A nanobody against an FeS-binding protein

The surface this nanobody covered on its target, an FeS-binding protein, was a helix rich in charged side chains, together with a neighbouring stretch of strand. Every structure and effect described here was predicted, and none rests on a binding measurement.

Target sequence: MASLKVHITFPEEKIREPIIYQIGKDYKLITNIRRADVTEKTGWVDLELTGEPAEIERAVEDLKKKGVKVDPIERNIIE

Starting nanobody: QVQLQESGGGLVQAGGSLRLSCAASGSIYRISLMGWYRQAPGKEREQVAGIFSSGITFYADSVKGRFTISRDNDTVYLQMNSLKPEDTAVYYCAALVRLGPDYRDTTTYWGQGTQVTVSS

This is the structural model for those sequences.
Amino acid sequence: MASLKVHITFPEEKIREPIIYQIGKDYKLITNIRRADVTEKTGWVDLELTGEPAEIERAVEDLKKKGVKVDPIERNIIE
Amino acid sequence: QVQLQESGGGLVQAGGSLRLSCAASGSIYRISLMGWYRQAPGKEREQVAGIFSSGITFYADSVKGRFTISRDNDTVYLQMNSLKPEDTAVYYCAALVRLGPDYRDTTTYWGQGTQVTVSS
Repeated sequence: MASLKVHITFPEEKIREPIIYQIGKDYKLITNIRRADVTEKTGWVDLELTGEPAEIERAVEDLKKKGVKVDPIERNIIE
Repeated sequence: QVQLQESGGGLVQAGGSLRLSCAASGSIYRISLMGWYRQAPGKEREQVAGIFSSGITFYADSVKGRFTISRDNDTVYLQMNSLKPEDTAVYYCAALVRLGPDYRDTTTYWGQGTQVTVSS
């Protein structure tokens, strides 16, 4: 069980897609939104992914394939 | 076919250090997550440390501050300092391997394990 925090930036065409829901549905992870700022045209989310490391890694790859920008936030934690 | 080859295990006195290495080889499109697990007799295999493809590391609470994971391409290292008898186990390298372009076709490969024995 590990945790990874990522900063996700949504391009305008992805703002209305339920990307966070899809990740929570498709992976055995706890998806915790830490901060967010989302309007009709712009958005970002700081998302914390908690679960098995392999699931976390797969989910991050899936996020990138879904067309959002994913930037890891440095974190030295197994909590 | 993918192989993980471990080295660096052995017998060491409490307070000592060991450095484990694990090199991956074979027909590999990409290795993303790499890490170390350990299993003591009669216990379940437990996570020790890992390093995500981003370079972010994570550690079990029992080894934090004493162990350091690092990675150079397809080789992962575990520097183990201030070893305790409780660290005695077989240590396994693990890697999340993608064999082709489909990022969803990933499989975890395991090394054969290397014995670490810490005497008091």

Residues are numbered sequentially along each chain, without antibody numbering. The starting nanobody set CDR1 and CDR2 around target Pro53 and Glu57, with CDR2 extending to the strand, while CDR3 reached along the helix to target Lys65. Each mutant was made from the best design so far, called the working design, and compared with it. Mutations were always in the nanobody.

The first mutant had methionine in place of Phe52, phenylalanine in place of Tyr103 and isoleucine in place of Arg104. Phe52 had packed against target Leu4, Pro53, Ile56 and Glu57. Tyr103 had lain against target Glu61, Asp62 and Lys65, hydrogen bonding to Asp62, which Arg104 only grazed. Applied to the working design, these mutations strongly disfavored predicted binding. No reliable pose emerged, so the three effects could not be separated.

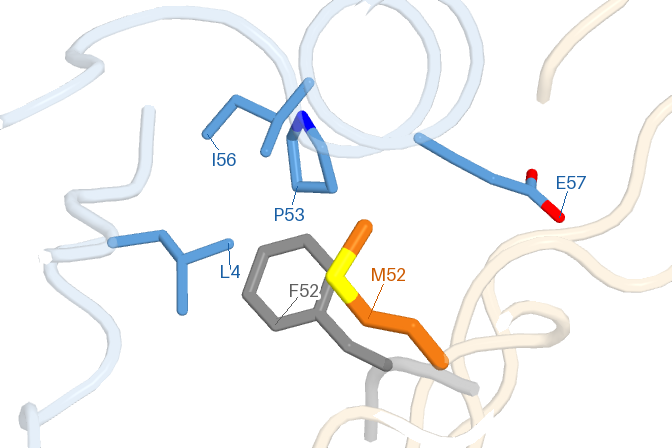
Methionine in place of Phe52 beside target Leu4, Pro53, Ile56 and Glu57, with the old side chain gray, the new one orange and the target blue. Throughout, dashed lines are the polar contacts of just the one model drawn; the text counts only contacts that most of the models share.

Arginine in place of Tyr103 came with histidine in place of Arg104, changing both neighbours of target Asp62. With these made, the nanobody was expected to bind far worse, and its placement became uncertain. Arginine might have suited the nearby acids, but it also brought positive charge toward target Lys65.

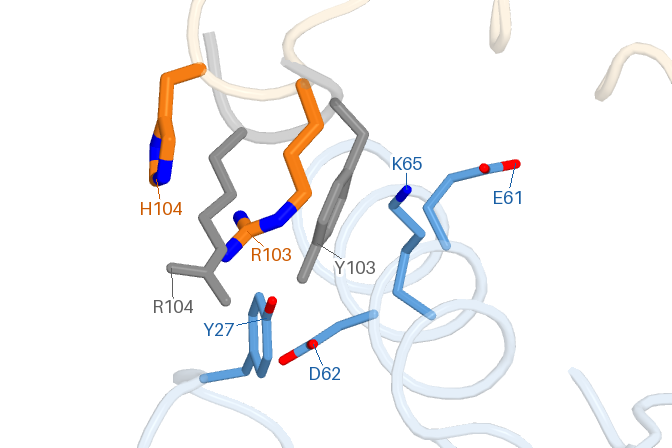
Arginine 103 and histidine 104, overlaid on the earlier pose near target Glu61, Asp62 and Lys65.

Histidine in place of Leu33, which had touched target Pro53, Ala54 and Glu57, was paired with glutamine in place of Tyr103 on the helix. When these went in, predicted affinity fell sharply. There was no dependable complex to inspect, though both mutations made a packing residue more polar.

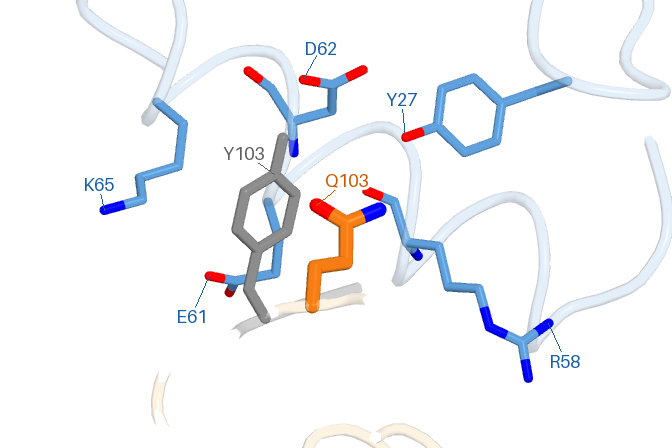
Glutamine in place of Tyr103, overlaid on the earlier pose near target Glu61, Asp62 and Lys65.

Another mutant combined phenylalanine in place of Leu33, arginine in place of Phe58 and lysine in place of Arg104. Leu33 and Phe58 had shared target Pro53, Phe58 also covered target Ala2, and Arg104 made little contact. Carrying these, the nanobody was probably a much weaker binder, with no settled pose. A charge on that nonpolar patch was one possible cause.

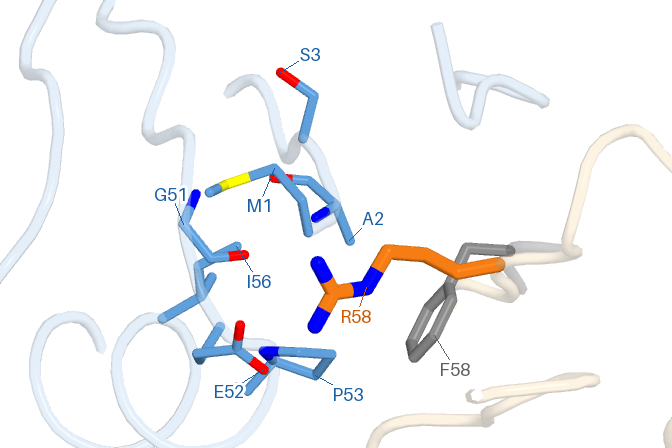
Arginine in place of Phe58, overlaid on the earlier pose near target Ala2 and Pro53.

In CDR2, asparagine in place of Phe52 removed the ring between helix and strand, while tyrosine in place of Ser54 enlarged the contact residue at target Pro72. According to the prediction, this mutant bound far worse. It could not be placed confidently, and lost packing or added bulk could each have been responsible.

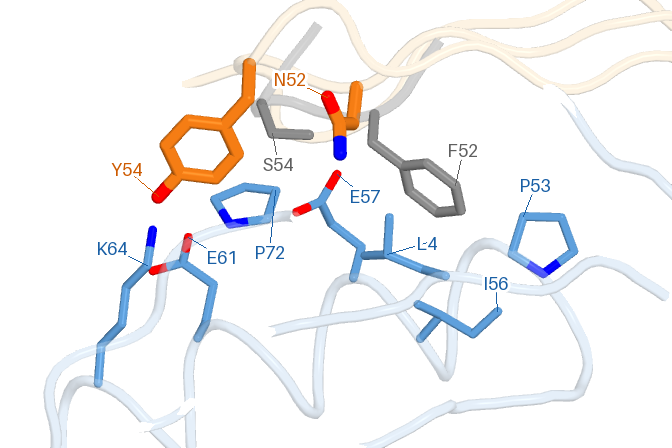
Asparagine 52 and tyrosine 54, overlaid on the earlier pose near target Leu4, Ile56 and Pro72.

The same two sites received tyrosine in place of Phe52 and threonine in place of Ser54, along with isoleucine in place of Leu96, which had rested on target Ala54, Glu57 and Arg58. The combination heavily disfavored modelled binding. No trustworthy contacts remained to explain why such conservative changes cost so much.

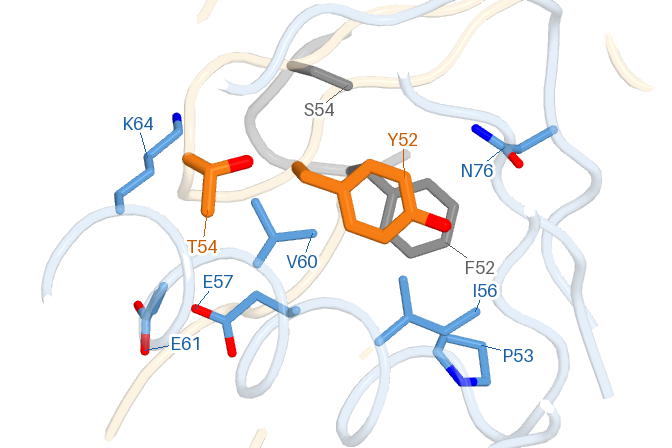
Tyrosine 52 and threonine 54 with target Pro53, Ile56, Glu57 and Val60.

Arginine in place of Ser32 and tryptophan in place of Leu33 changed two residues touching target Glu57, and arginine in place of Tyr103 changed the one spanning target Glu61, Asp62 and Lys65. With all three, the nanobody was predicted to bind much worse. The pose was unresolved, perhaps because two larger side chains crowded CDR1.

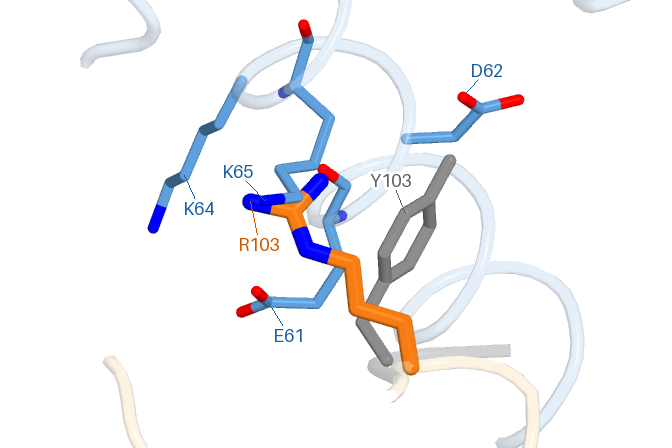
Arginine in place of Tyr103, overlaid on the earlier pose near target Glu61, Asp62 and Lys65.

In CDR3, serine in place of Gly100 and aspartate in place of Pro101 changed residues with no steady target contact, while proline in place of Tyr103 removed the hydroxyl available to target Asp62. When these were introduced, predicted affinity rose. Pro103 packed on the same three target residues as the tyrosine, without its hydrogen bond, and Asp101 made a backbone hydrogen bond with target Lys65. The unchanged Arg104 gained a salt bridge to target Asp26 and packing on Tyr27. A reshaped loop seemed the likely reason, though no single mutation could be credited. This became the working design.

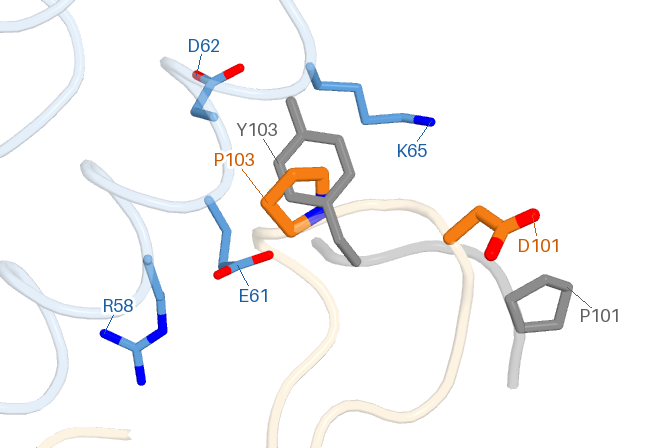
Proline 103 and aspartate 101 with target Arg58, Glu61, Asp62 and Lys65.

Glycine in place of Ser100 accompanied tyrosine in place of Thr108, and neither old residue touched the target consistently. Carrying both, the nanobody was predicted to be a weaker binder. Tyr108 gained packing on target Ala54 and Gly100 still made no steady contact, so the contacts did not explain the loss. Glycine may have loosened the loop.

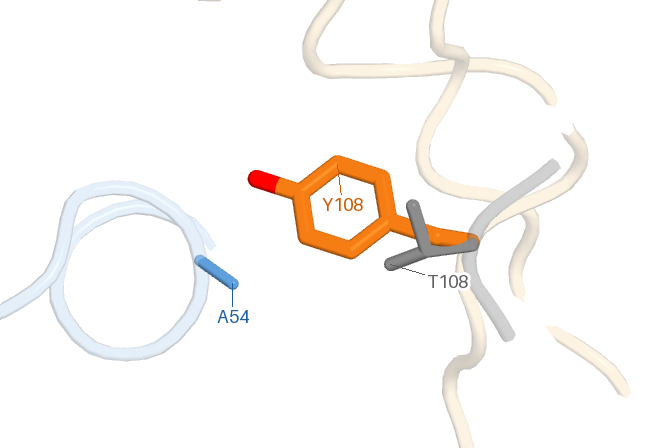
Tyrosine in place of Thr108 beside target Ala54.

Tyrosine in place of Ser32, beside target Glu57, was tested with glutamine in place of Arg98, which had formed a salt bridge with target Glu61 while lying near the like charge of Lys65. By the prediction, this mutant bound far worse and had no clear pose. Losing the bridge or crowding position 32 may have outweighed any relief from repulsion.

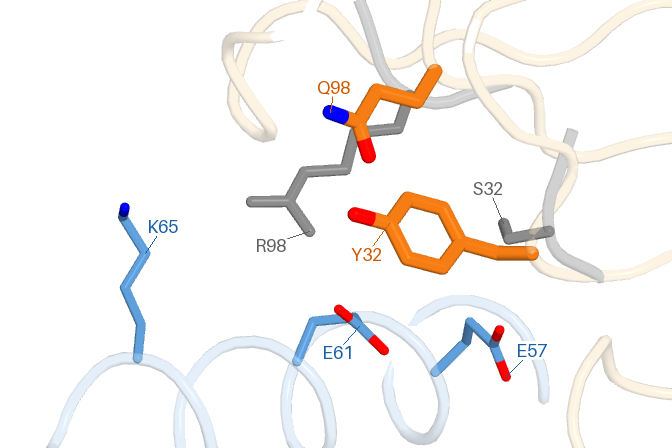
Tyrosine 32 and glutamine 98, overlaid on the earlier pose near target Glu57, Glu61 and Lys65.

Lysine in place of Ser53 came with asparagine in place of Asp101. Ser53 had hydrogen bonded to target Glu57 through both backbone and side chain, and Asp101 had its backbone bond with target Lys65. The pair strongly disfavored predicted binding, leaving no credible pose. Despite its complementary charge, lysine may have been too long to stand in for serine.

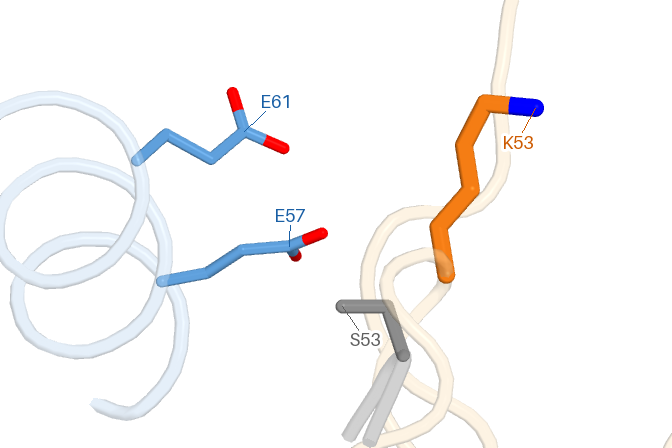
Lysine in place of Ser53 with target Glu57 and Glu61.

Valine in place of Phe52 shrank the residue lying on target Leu4, Pro53, Ile56 and Glu57, while valine in place of Tyr59 changed one with no steady target contact. With both made, the nanobody was expected to bind far worse. Its position was uncertain. Losing the ring at 52 was the more direct explanation, although Tyr59 might have supported the fold.

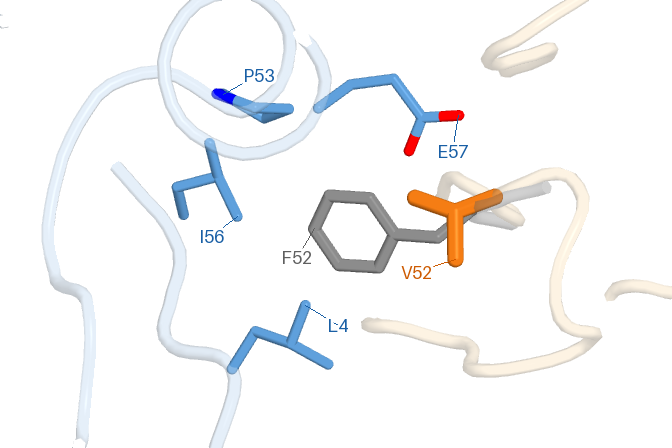
Valine in place of Phe52, overlaid on the earlier pose near target Leu4, Pro53, Ile56 and Glu57.

Isoleucine in place of Phe52 and tryptophan in place of Phe58 altered both rings on target Pro53, and tyrosine in place of Asp101 altered a link to target Lys65. When these went in, computed affinity dropped steeply and no convincing complex formed. Staying hydrophobic was apparently not enough, though the mutation at 101 confounded that reading.

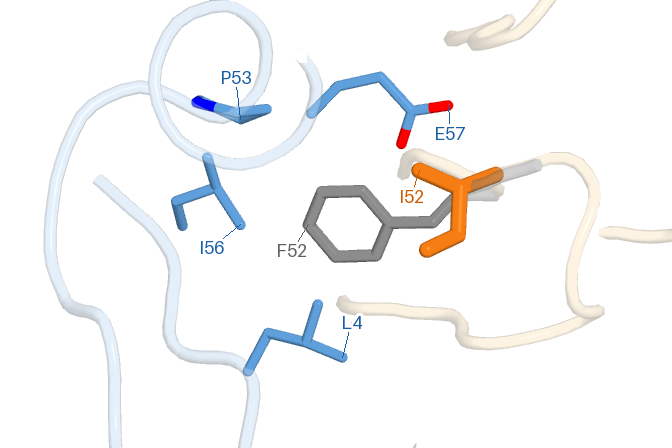
Isoleucine in place of Phe52, overlaid on the earlier pose near target Leu4, Pro53, Ile56 and Glu57.

Valine in place of Ser54, which had touched target Pro72, was combined with aspartate in place of Thr106, which had packed on and hydrogen bonded to target Arg58. Carrying these, the nanobody was predicted to be a stronger binder. Val54 reached target Leu4 as well as Pro72, and Asp106 formed a salt bridge with Arg58. Each plausibly matched its surroundings better, but neither was tested alone. Elsewhere, Leu33 gained a backbone hydrogen bond with target Glu57 and lost touch with Ala54, Arg98 packed on target Glu61, and Arg104 lost its salt bridge to target Asp26. This became the working design.

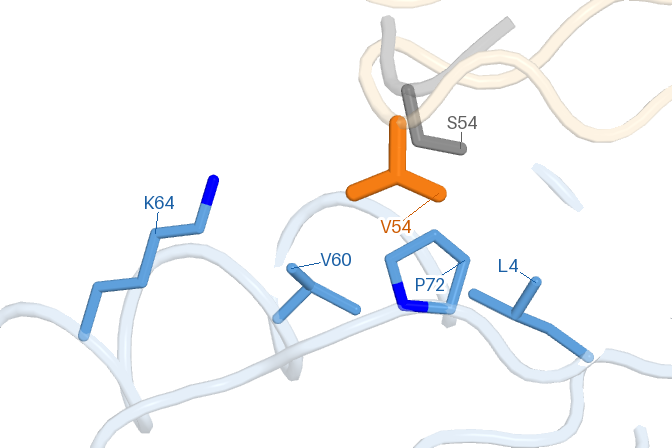
Valine in place of Ser54 with target Leu4, Val60, Lys64 and Pro72.

Asparagine in place of Arg30 removed a salt-bridge partner of target Glu61. With it came isoleucine in place of Leu33 and asparagine in place of Ser53, both sites hydrogen bonded to target Glu57. According to the prediction, the mutant bound much worse. No pose was dependable, possibly because the contacts with both glutamates were disturbed at once.

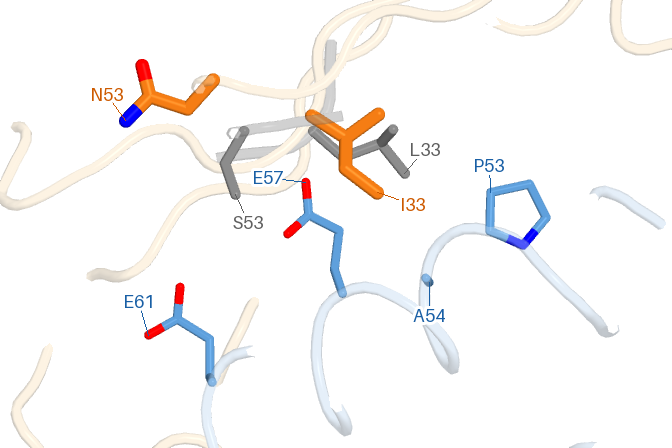
Isoleucine 33 and asparagine 53, overlaid on the earlier pose near target Pro53, Glu57 and Glu61.

Phenylalanine in place of Ile56, which had covered target Leu4 and Pro72, was joined by tyrosine in place of Pro103, on the helix, and tyrosine in place of Arg104, which had bonded to the backbone of target Asp26 and packed on Tyr27. Together they strongly disfavored predicted binding, and the pose became unreliable. The rings may have undone the CDR3 shape or crowded the CDR2 contact.

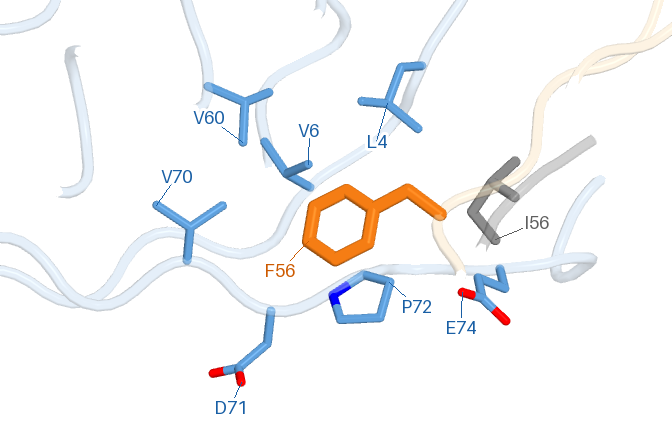
Phenylalanine in place of nanobody Ile56 with target Leu4, Val60 and Pro72.

The best design overall carried Val54, Ser100, Asp101, Pro103 and Asp106. It was predicted to bind far better than the start, with a confidently modelled interface.

Final nanobody: QVQLQESGGGLVQAGGSLRLSCAASGSIYRISLMGWYRQAPGKEREQVAGIFSVGITFYADSVKGRFTISRDNDTVYLQMNSLKPEDTAVYYCAALVRLSDDPRDDTTYWGQGTQVTVSS

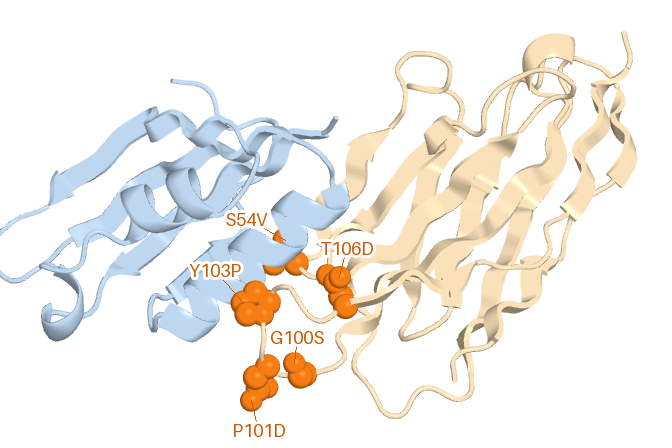
The final complex, target pale blue and nanobody pale orange, with side chains that differ from the start as orange spheres.

The predictions favored nonpolar cover for target Ala2, Leu4, Pro53, Ile56 and Pro72, supplied by nanobody Leu33, Phe52, Val54, Ile56 and Phe58. On the helix, they favored a small hydrogen-bonding Ser53 and a packing Leu96 at target Glu57, Arg30 and Arg98 at target Glu61, and an acidic Asp106 opposite target Arg58. In CDR3, they favored compact Pro103 alongside Ser100 and Asp101, with Arg104 reaching target Asp26 and Tyr27. They went against every mutant that replaced Phe52, Leu33 or Ser53, enlarged Ser32, or put arginine at 103. Because mutations always came in groups, these cautions applied to the combinations tried, and the cost of any one substitution remained uncertain.